# Edits to a minibinder against a Pseudonocardiaceae phospholipase

The target was a phospholipase from Pseudonocardiaceae.

Target sequence: MPASALRRTLRGAVGTAAVTVTLFLGSGVAPAASAQEITDDYLYDLSLSQFSTTRATAPHSDVLDWSSDACSWSPDKPLGYDFTAACHRHDFGYRNYKSQSRFTEANRKAIDDNFHADMKTICAGRWQCDGAAWTYYQAVRQFGAS

Starting binder sequence: MTKKEKEELKKKLKKTYEELREELIKYFKEQPDPDEEDMKEILELLAMFEMKAYKKIENAEDQ

Predicted starting complex, target first:
Amino acid sequence: MPASALRRTLRGAVGTAAVTVTLFLGSGVAPAASAQEITDDYLYDLSLSQFSTTRATAPHSDVLDWSSDACSWSPDKPLGYDFTAACHRHDFGYRNYKSQSRFTEANRKAIDDNFHADMKTICAGRWQCDGAAWTYYQAVRQFGAS
Amino acid sequence: MTKKEKEELKKKLKKTYEELREELIKYFKEQPDPDEEDMKEILELLAMFEMKAYKKIENAEDQ
Repeated sequence: MPASALRRTLRGAVGTAAVTVTLFLGSGVAPAASAQEITDDYLYDLSLSQFSTTRATAPHSDVLDWSSDACSWSPDKPLGYDFTAACHRHDFGYRNYKSQSRFTEANRKAIDDNFHADMKTICAGRWQCDGAAWTYYQAVRQFGAS
Repeated sequence: MTKKEKEELKKKLKKTYEELREELIKYFKEQPDPDEEDMKEILELLAMFEMKAYKKIENAEDQ
């Protein structure tokens, strides 16, 4: 995903110039981290557990949309498996990409693929859970474009 | 969306979900000692999603 390439290019500026940070008198923004870069970091570079911890404090809420209705489009937790954390990150991806005018079909697919991967992490190799996760993935592929 | 366009989308949706059900059933049969109650529960989940997609097509604006 483009986030890892952008992360390497842009975030290195902070670590390179600890002394020159005092010389950024004209900079009103944290070193080059845009809302888009922060969104992509949280979507694609954090573990799901790290995302959930980060979400609890809702950082950068002036530019990021942390709202979520979790998995409300799904009435049941299949086989008792709780995909709430994955749904939170999926909502985060959709809502922030929409507000940033980046919600293309290609980007939606990437967010949905990440959602599938997040659910499979929750499943931890349990094949019944993987079946449920696959079903949720197919649902967002079919519904989410609207 | 016209009534004809809605019916065409419903037909495509039905075919899509038939293929998804077949793939899911195949997946379960490939597992060691698959639990048929677990398979039934996940098939019901898939059917619920099909119903929601169908309802979305029915409720689409007529323009």

All structures and binding outcomes described here were computed, and none was measured.

## Lysine in place of Met51

The binder received lysine at position 51, with no net effect on predicted binding. Neither side chain on this part of the second helix made lasting contact with the target. The starting design remained the baseline.

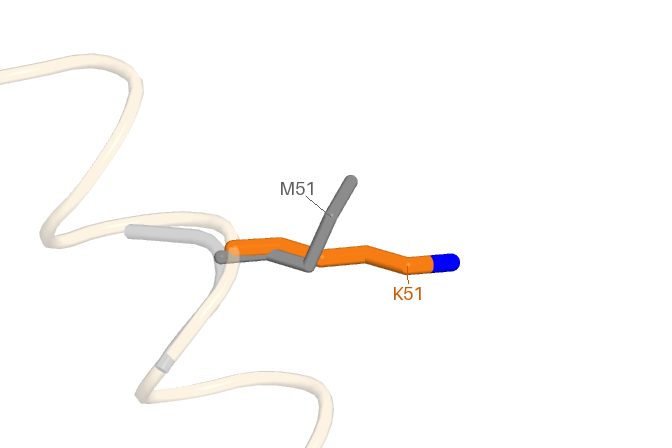
Lysine in place of Met51, with the old side chain gray and the new orange; target residues, blue elsewhere, are too distant to appear. The close-ups each come from a single predicted structure, whose polar contacts are dashed; the description keeps to bonds found in a majority of the models.

## Asparagine in place of Tyr27

The Asn27 variant was predicted to bind far more weakly than the baseline. Tyrosine, on the first helix, had lain against target Trp127 and hydrogen-bonded to its backbone. Asparagine, short and nonaromatic, kept neither interaction and was not retained.

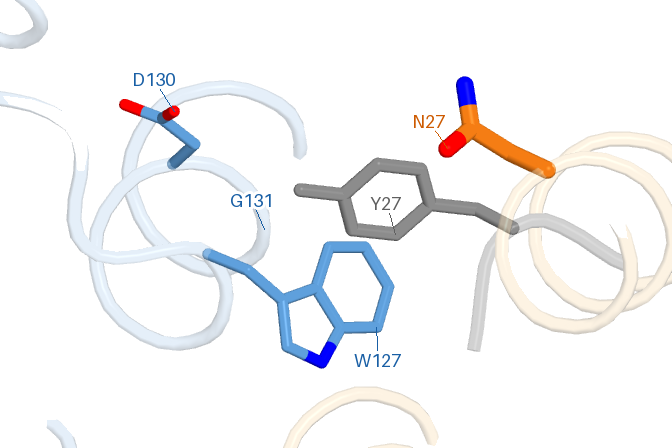
Asparagine in place of Tyr27, with target Trp127, Asp130 and Gly131.

## Lysine in place of Ala53

With lysine at position 53, the modelled binder plausibly bound better, and it became the baseline. Both residues met target Phe143, but lysine's long aliphatic stem may have covered the ring more fully. Binder Ile42 also gained contact with target Thr135, while binder Asp38 lost its hydrogen bond to target Gln128.

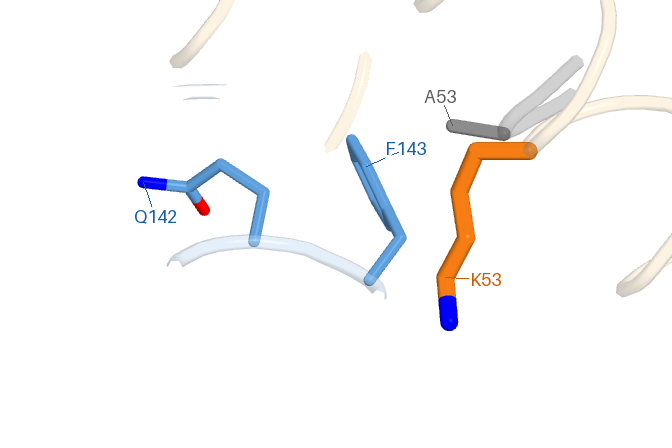
Lysine in place of Ala53, with target Gln142 and Phe143.

## Isoleucine in place of Lys53

With isoleucine here, predicted binding came out weaker, so lysine stayed. Isoleucine still touched target Phe143, but binder Ile42 lost target Ala132 and Thr135. Reach and flexibility perhaps suited this position better than branched hydrophobic bulk.

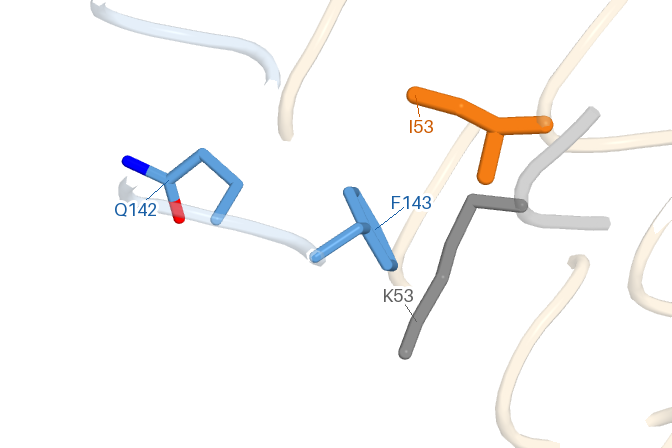
Isoleucine in place of Lys53, with target Gln142 and Phe143.

## Glutamine in place of Glu23

Glutamine was introduced at position 23, leaving predicted binding essentially unchanged. It rested against target Trp134 as glutamate had, suggesting that this first-helix contact needed no charge. The baseline kept glutamate.

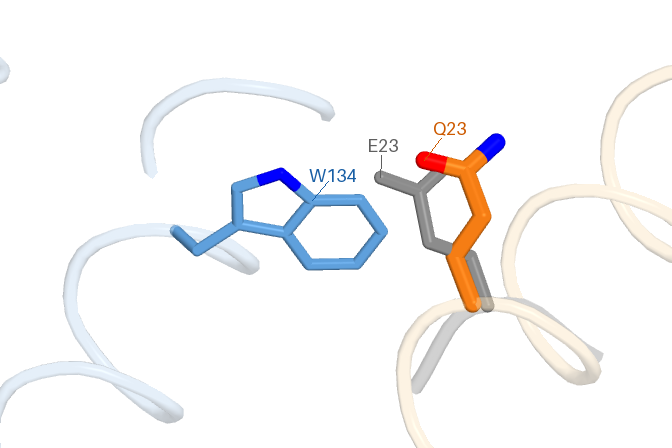
Glutamine in place of Glu23, with target Trp134.

## Aspartate in place of Glu23

The Asp23 variant was computed to be equivalent to the baseline and was not adopted. The shorter side chain still reached target Trp134, so some variation in length also appeared tolerable.

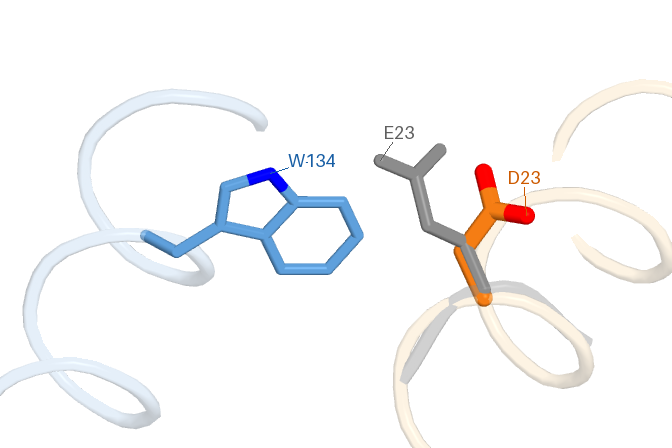
Aspartate in place of Glu23, with target Trp134.

## Isoleucine in place of Asp38

With isoleucine at position 38, the model indicated similar binding, and the baseline stood. Both residues, early in the second helix, touched target Leu79 and Gln128. Any hydrophobic benefit may have been offset by losses elsewhere, including hydrogen bonds from binder Glu41 and Lys56 to target Leu79 and Ser146, respectively.

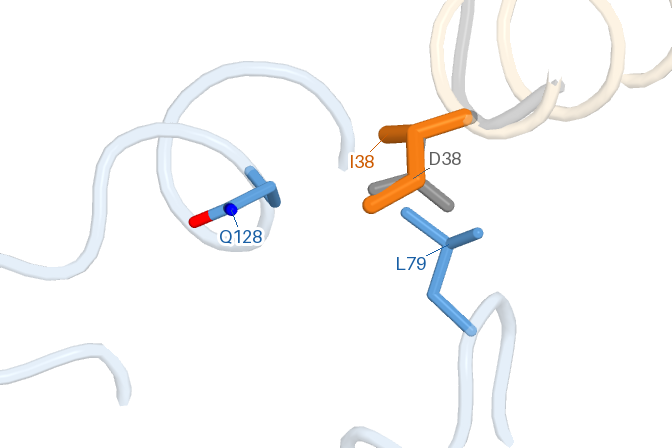
Isoleucine in place of Asp38, with target Leu79 and Gln128.

## Asparagine in place of Gln31

With asparagine at position 31, predicted binding came out far weaker, and glutamine was kept. Gln31, in the loop between the helices, had leaned against target Trp127. The variant could not be placed reliably on the target; shortened reach may have contributed, although this one contact hardly explained so large a decline.

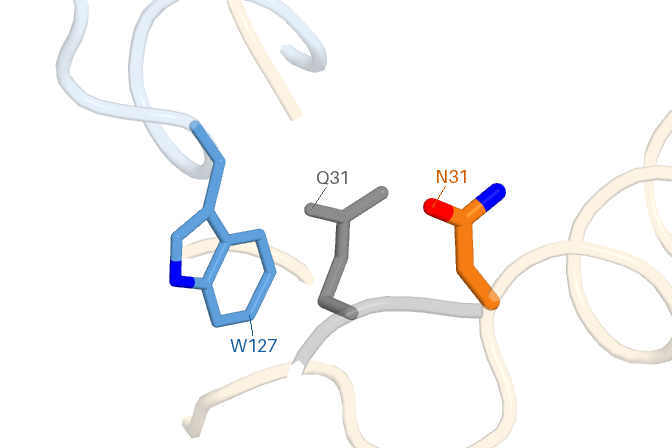
Asparagine in place of Gln31, overlaid on the baseline pose beside target Trp127.

## Glutamine in place of Tyr27, threonine in place of Leu45 and isoleucine in place of Met48

Gln27, Thr45 and Ile48 were introduced together, severely impairing predicted binding. The original binder residues had engaged target Trp127 (Tyr27), Pro75, Thr135 and Tyr136 (Leu45), and Pro75 again (Met48). No dependable complex emerged, and the set was discarded. Losing aromatic and nonpolar surface on both helices was a possible cause, but no single edit could be blamed.

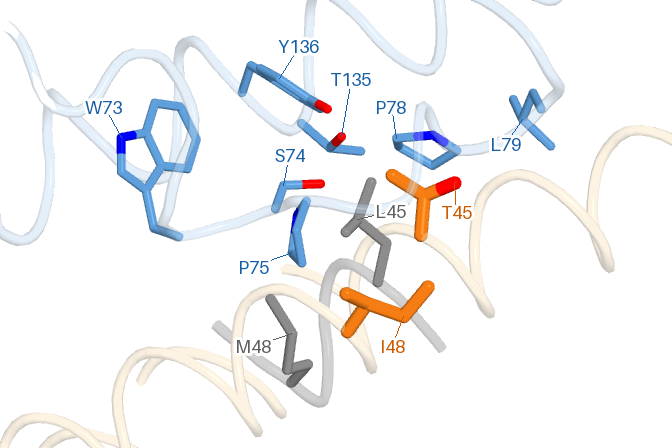
Threonine in place of Leu45 and isoleucine in place of Met48, with target residues including Pro75, Thr135 and Tyr136.

## Isoleucine in place of Leu24

The Ile24 variant matched the baseline in predicted binding and did not replace it. Isoleucine preserved leucine's contact with target Trp134 and added Gly131. Either aliphatic shape apparently suited the indole ring.

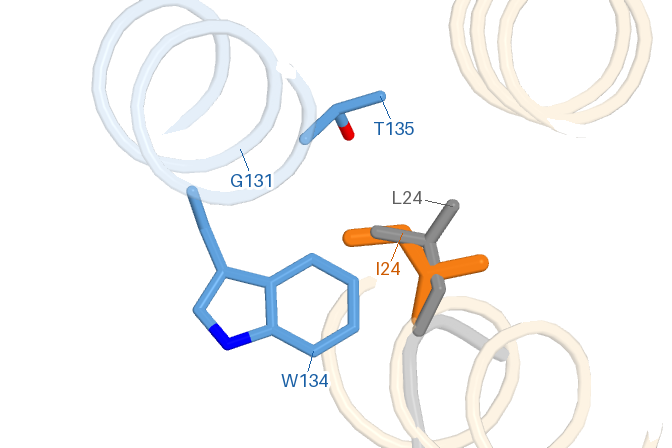
Isoleucine in place of Leu24, with target Gly131, Trp134 and Thr135.

## Aspartate in place of Tyr17

With aspartate at position 17, the binder was expected to bind far worse, and tyrosine stayed. The first-helix ring had rested against target Gln142, whereas the variant's binding mode was uncertain. A short carboxylate may have been poorly accommodated near target Ala139 and Phe143, or may have destabilized the helix.

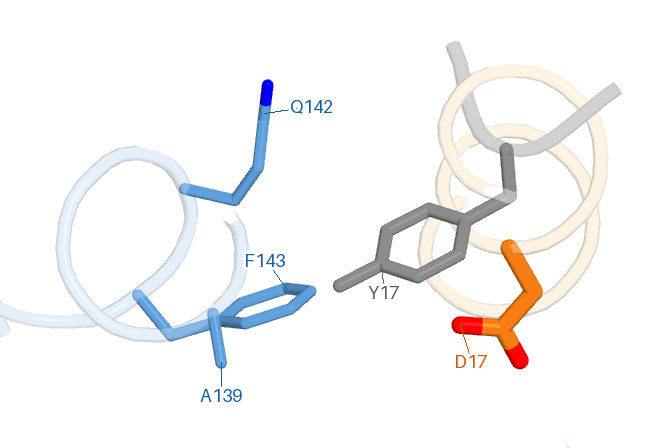
Aspartate in place of Tyr17, with target Ala139, Gln142 and Phe143.

## Arginine in place of Phe49

With arginine at position 49, computed binding came out far weaker, and the edit was dropped. Phenylalanine had nestled among target Trp73, Ser74, Thr135, Tyr136 and Ala139. The variant lacked a well-defined placement, probably because a charged group was costly to bury in this largely nonpolar pocket.

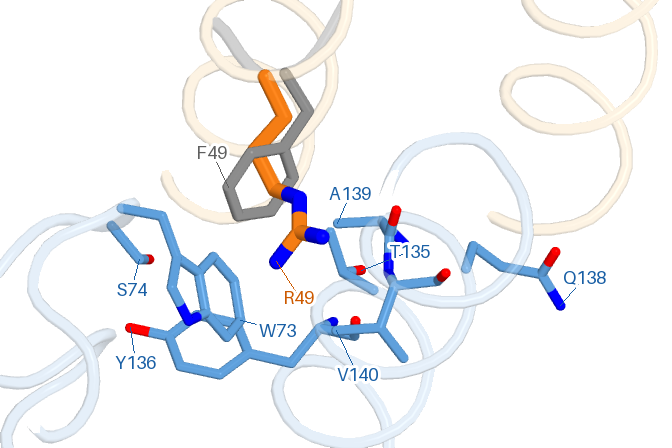
Arginine in place of Phe49, overlaid on the baseline pose among target residues including Trp73, Thr135, Tyr136 and Ala139.

## Phenylalanine in place of Tyr17

Phenylalanine was placed at position 17, with no appreciable effect on predicted binding. Its ring maintained the contact with target Gln142, implying that tyrosine's hydroxyl contributed little. The baseline was unchanged.

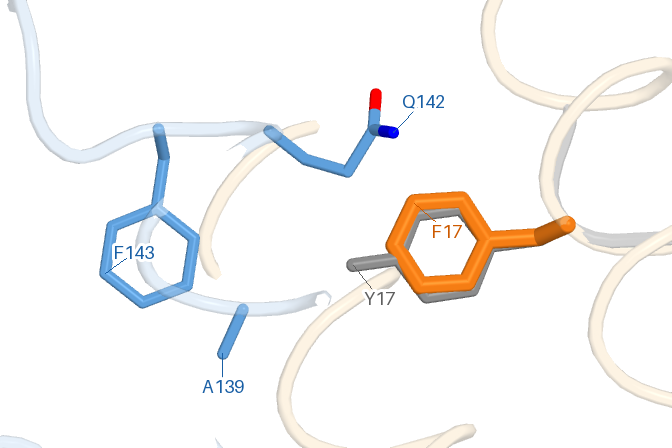
Phenylalanine in place of Tyr17, with target Ala139, Gln142 and Phe143.

## Lysine in place of Tyr17, histidine in place of Ile42 and isoleucine in place of Phe49

The variant carrying Lys17, His42 and Ile49 was a far weaker predicted binder and was set aside. Lys17 no longer held target Gln142. His42 hydrogen-bonded to the backbone of target Gln128 and Ala132 but lost Thr135, while Ile49 lost target Thr135 and Ala139. Binder Tyr27 also stopped lying against target Trp127. The new polar bonds apparently could not offset the poorer fit, though individual effects were inseparable.

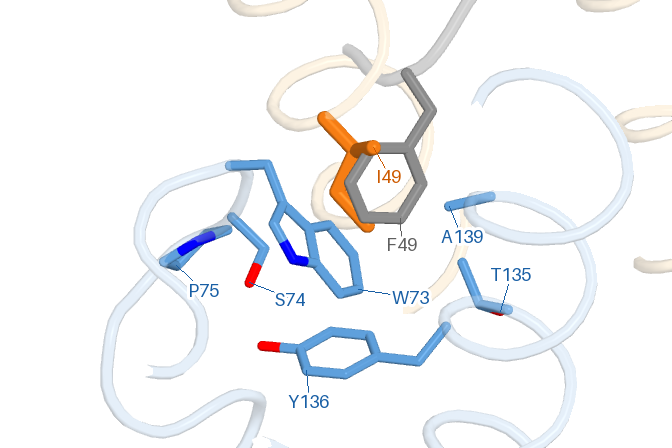
Isoleucine in place of Phe49, with target residues including Trp73, Thr135, Tyr136 and Ala139.

## Alanine in place of Met48

With alanine at position 48, modelled binding appeared about the same, and methionine was retained. The contact with target Pro75 disappeared, while binder Leu45 picked up target Pro78. Methionine's contribution therefore seemed small or replaceable.

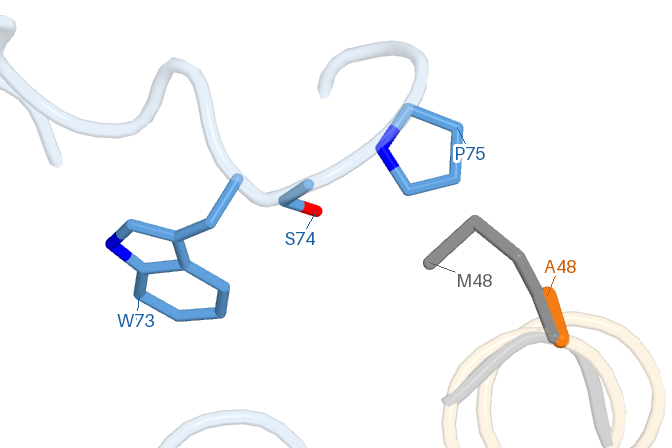
Alanine in place of Met48, with target Trp73, Ser74 and Pro75.

## Alanine in place of Tyr27

With alanine at position 27, predicted binding came out weaker, so tyrosine remained. Alanine only grazed target Trp127 and lost the hydrogen bond to its backbone. New hydrogen bonds from binder Asp38 and Glu41 to target Gln128 may explain why the decline was milder than with asparagine.

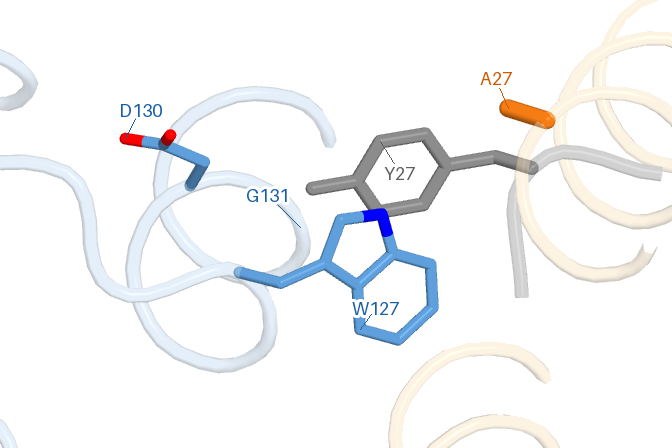
Alanine in place of Tyr27, with target Trp127, Asp130 and Gly131.

## Serine in place of Leu13, arginine in place of Tyr17 and glutamine in place of Glu23

Ser13, Arg17 and Gln23 were introduced together, enhancing predicted binding and establishing a new baseline. Leu13 had made no lasting target contact, and Tyr17 had met target Gln142; their replacements merely brushed target Phe143. Gln23, earlier neutral alone, stayed against target Trp134.

Binder Thr16, Leu20 and Glu50 newly contacted target Phe143, although binder Lys56 lost its bond to target Ser146. Closer enclosure of Phe143 may have produced the gain, which could not be assigned to one edit. An aromatic ring at position 17 was evidently dispensable in this setting.

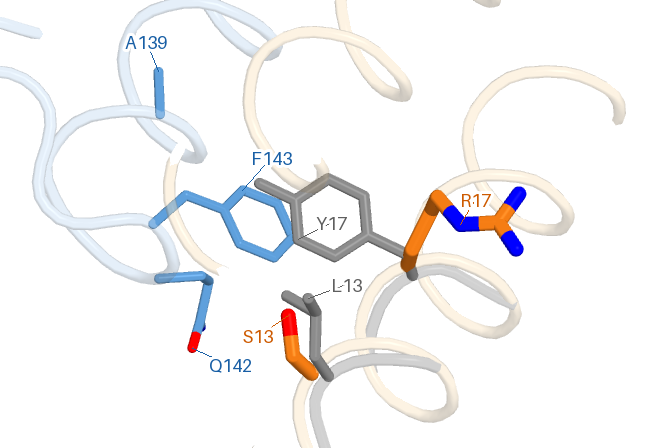
Arginine in place of Tyr17 and serine in place of Leu13, with target Ala139, Gln142 and Phe143.

## Arginine in place of Lys56

The Arg56 variant was predicted to bind about as well as the baseline and was not carried forward. Its hydrogen bond went to the backbone of target Phe143 instead of Gly144, and binder Lys53 gained one to the backbone of target Gln142. Either long, basic donor seemed adequate.

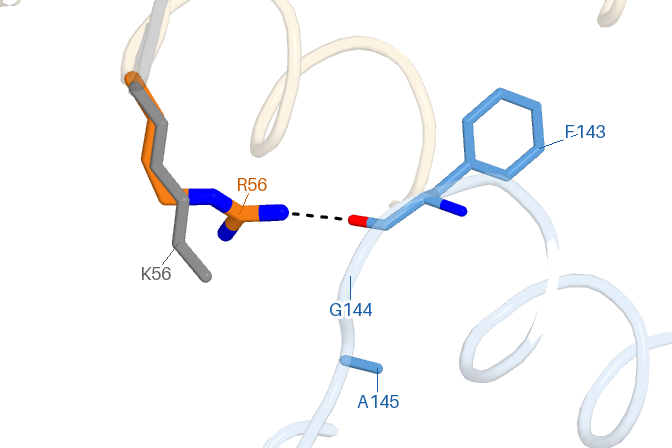
Arginine in place of Lys56, with target Phe143, Gly144 and Ala145.

## Methionine in place of Lys52

With methionine at position 52, the binder was expected to bind far worse, and lysine was kept. Lysine had hydrogen-bonded to the backbone of target Trp73. Methionine offered similar length without the charged donor, which may explain why no trustworthy binding geometry was found.

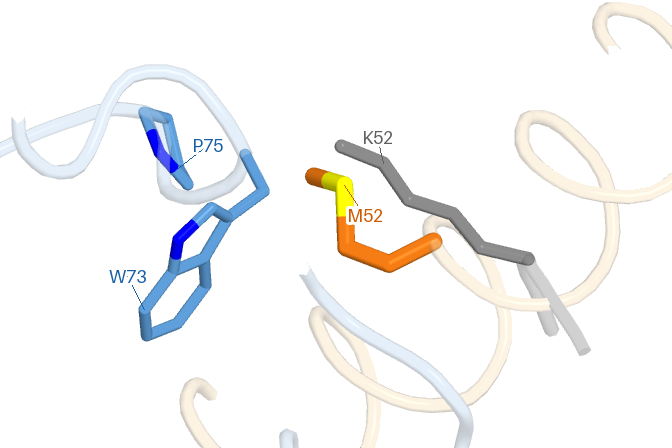
Methionine in place of Lys52, overlaid on the baseline pose beside target Trp73 and Pro75.

## Final design and target preferences

The best design combined serine in place of Leu13, arginine in place of Tyr17, glutamine in place of Glu23 and lysine in place of Ala53. It was predicted to bind far better than the starting design, with a confidently modelled interface.

Final binder sequence: MTKKEKEELKKKSKKTREELREQLIKYFKEQPDPDEEDMKEILELLAMFEMKKYKKIENAEDQ

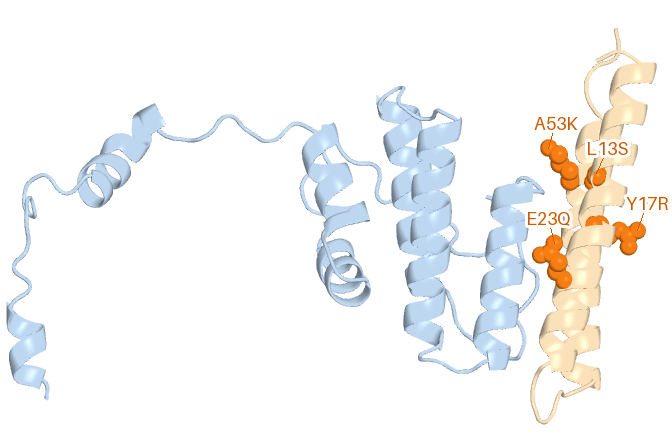
The final complex, with the target pale blue, the binder pale orange and side chains differing from the start as orange spheres.

The predictions favored a nonpolar core with aromatic anchors. Binder Phe49 filled the pocket around target Trp73, Tyr136 and Ala139, alongside binder Ile42, Leu45 and Leu46 against target Thr135; those aliphatic residues were never varied alone. Binder Tyr27 supplied both a ring and a hydrogen bond to target Trp127, supported by binder Phe28 and Gln31. Binder Leu20 and either leucine or isoleucine at position 24 covered target Trp134.

At the edges, the models favored surrounding target Phe143, including with binder Lys53, and offering long, basic donors to the target backbone from positions 52 and 56. Binder positions 23, 38, 48 and 51 tolerated the replacements tried. The predictions argued against small residues at binder position 27, shortening Gln31, aspartate at 17, arginine at 49, methionine at 52 and isoleucine in place of Lys53.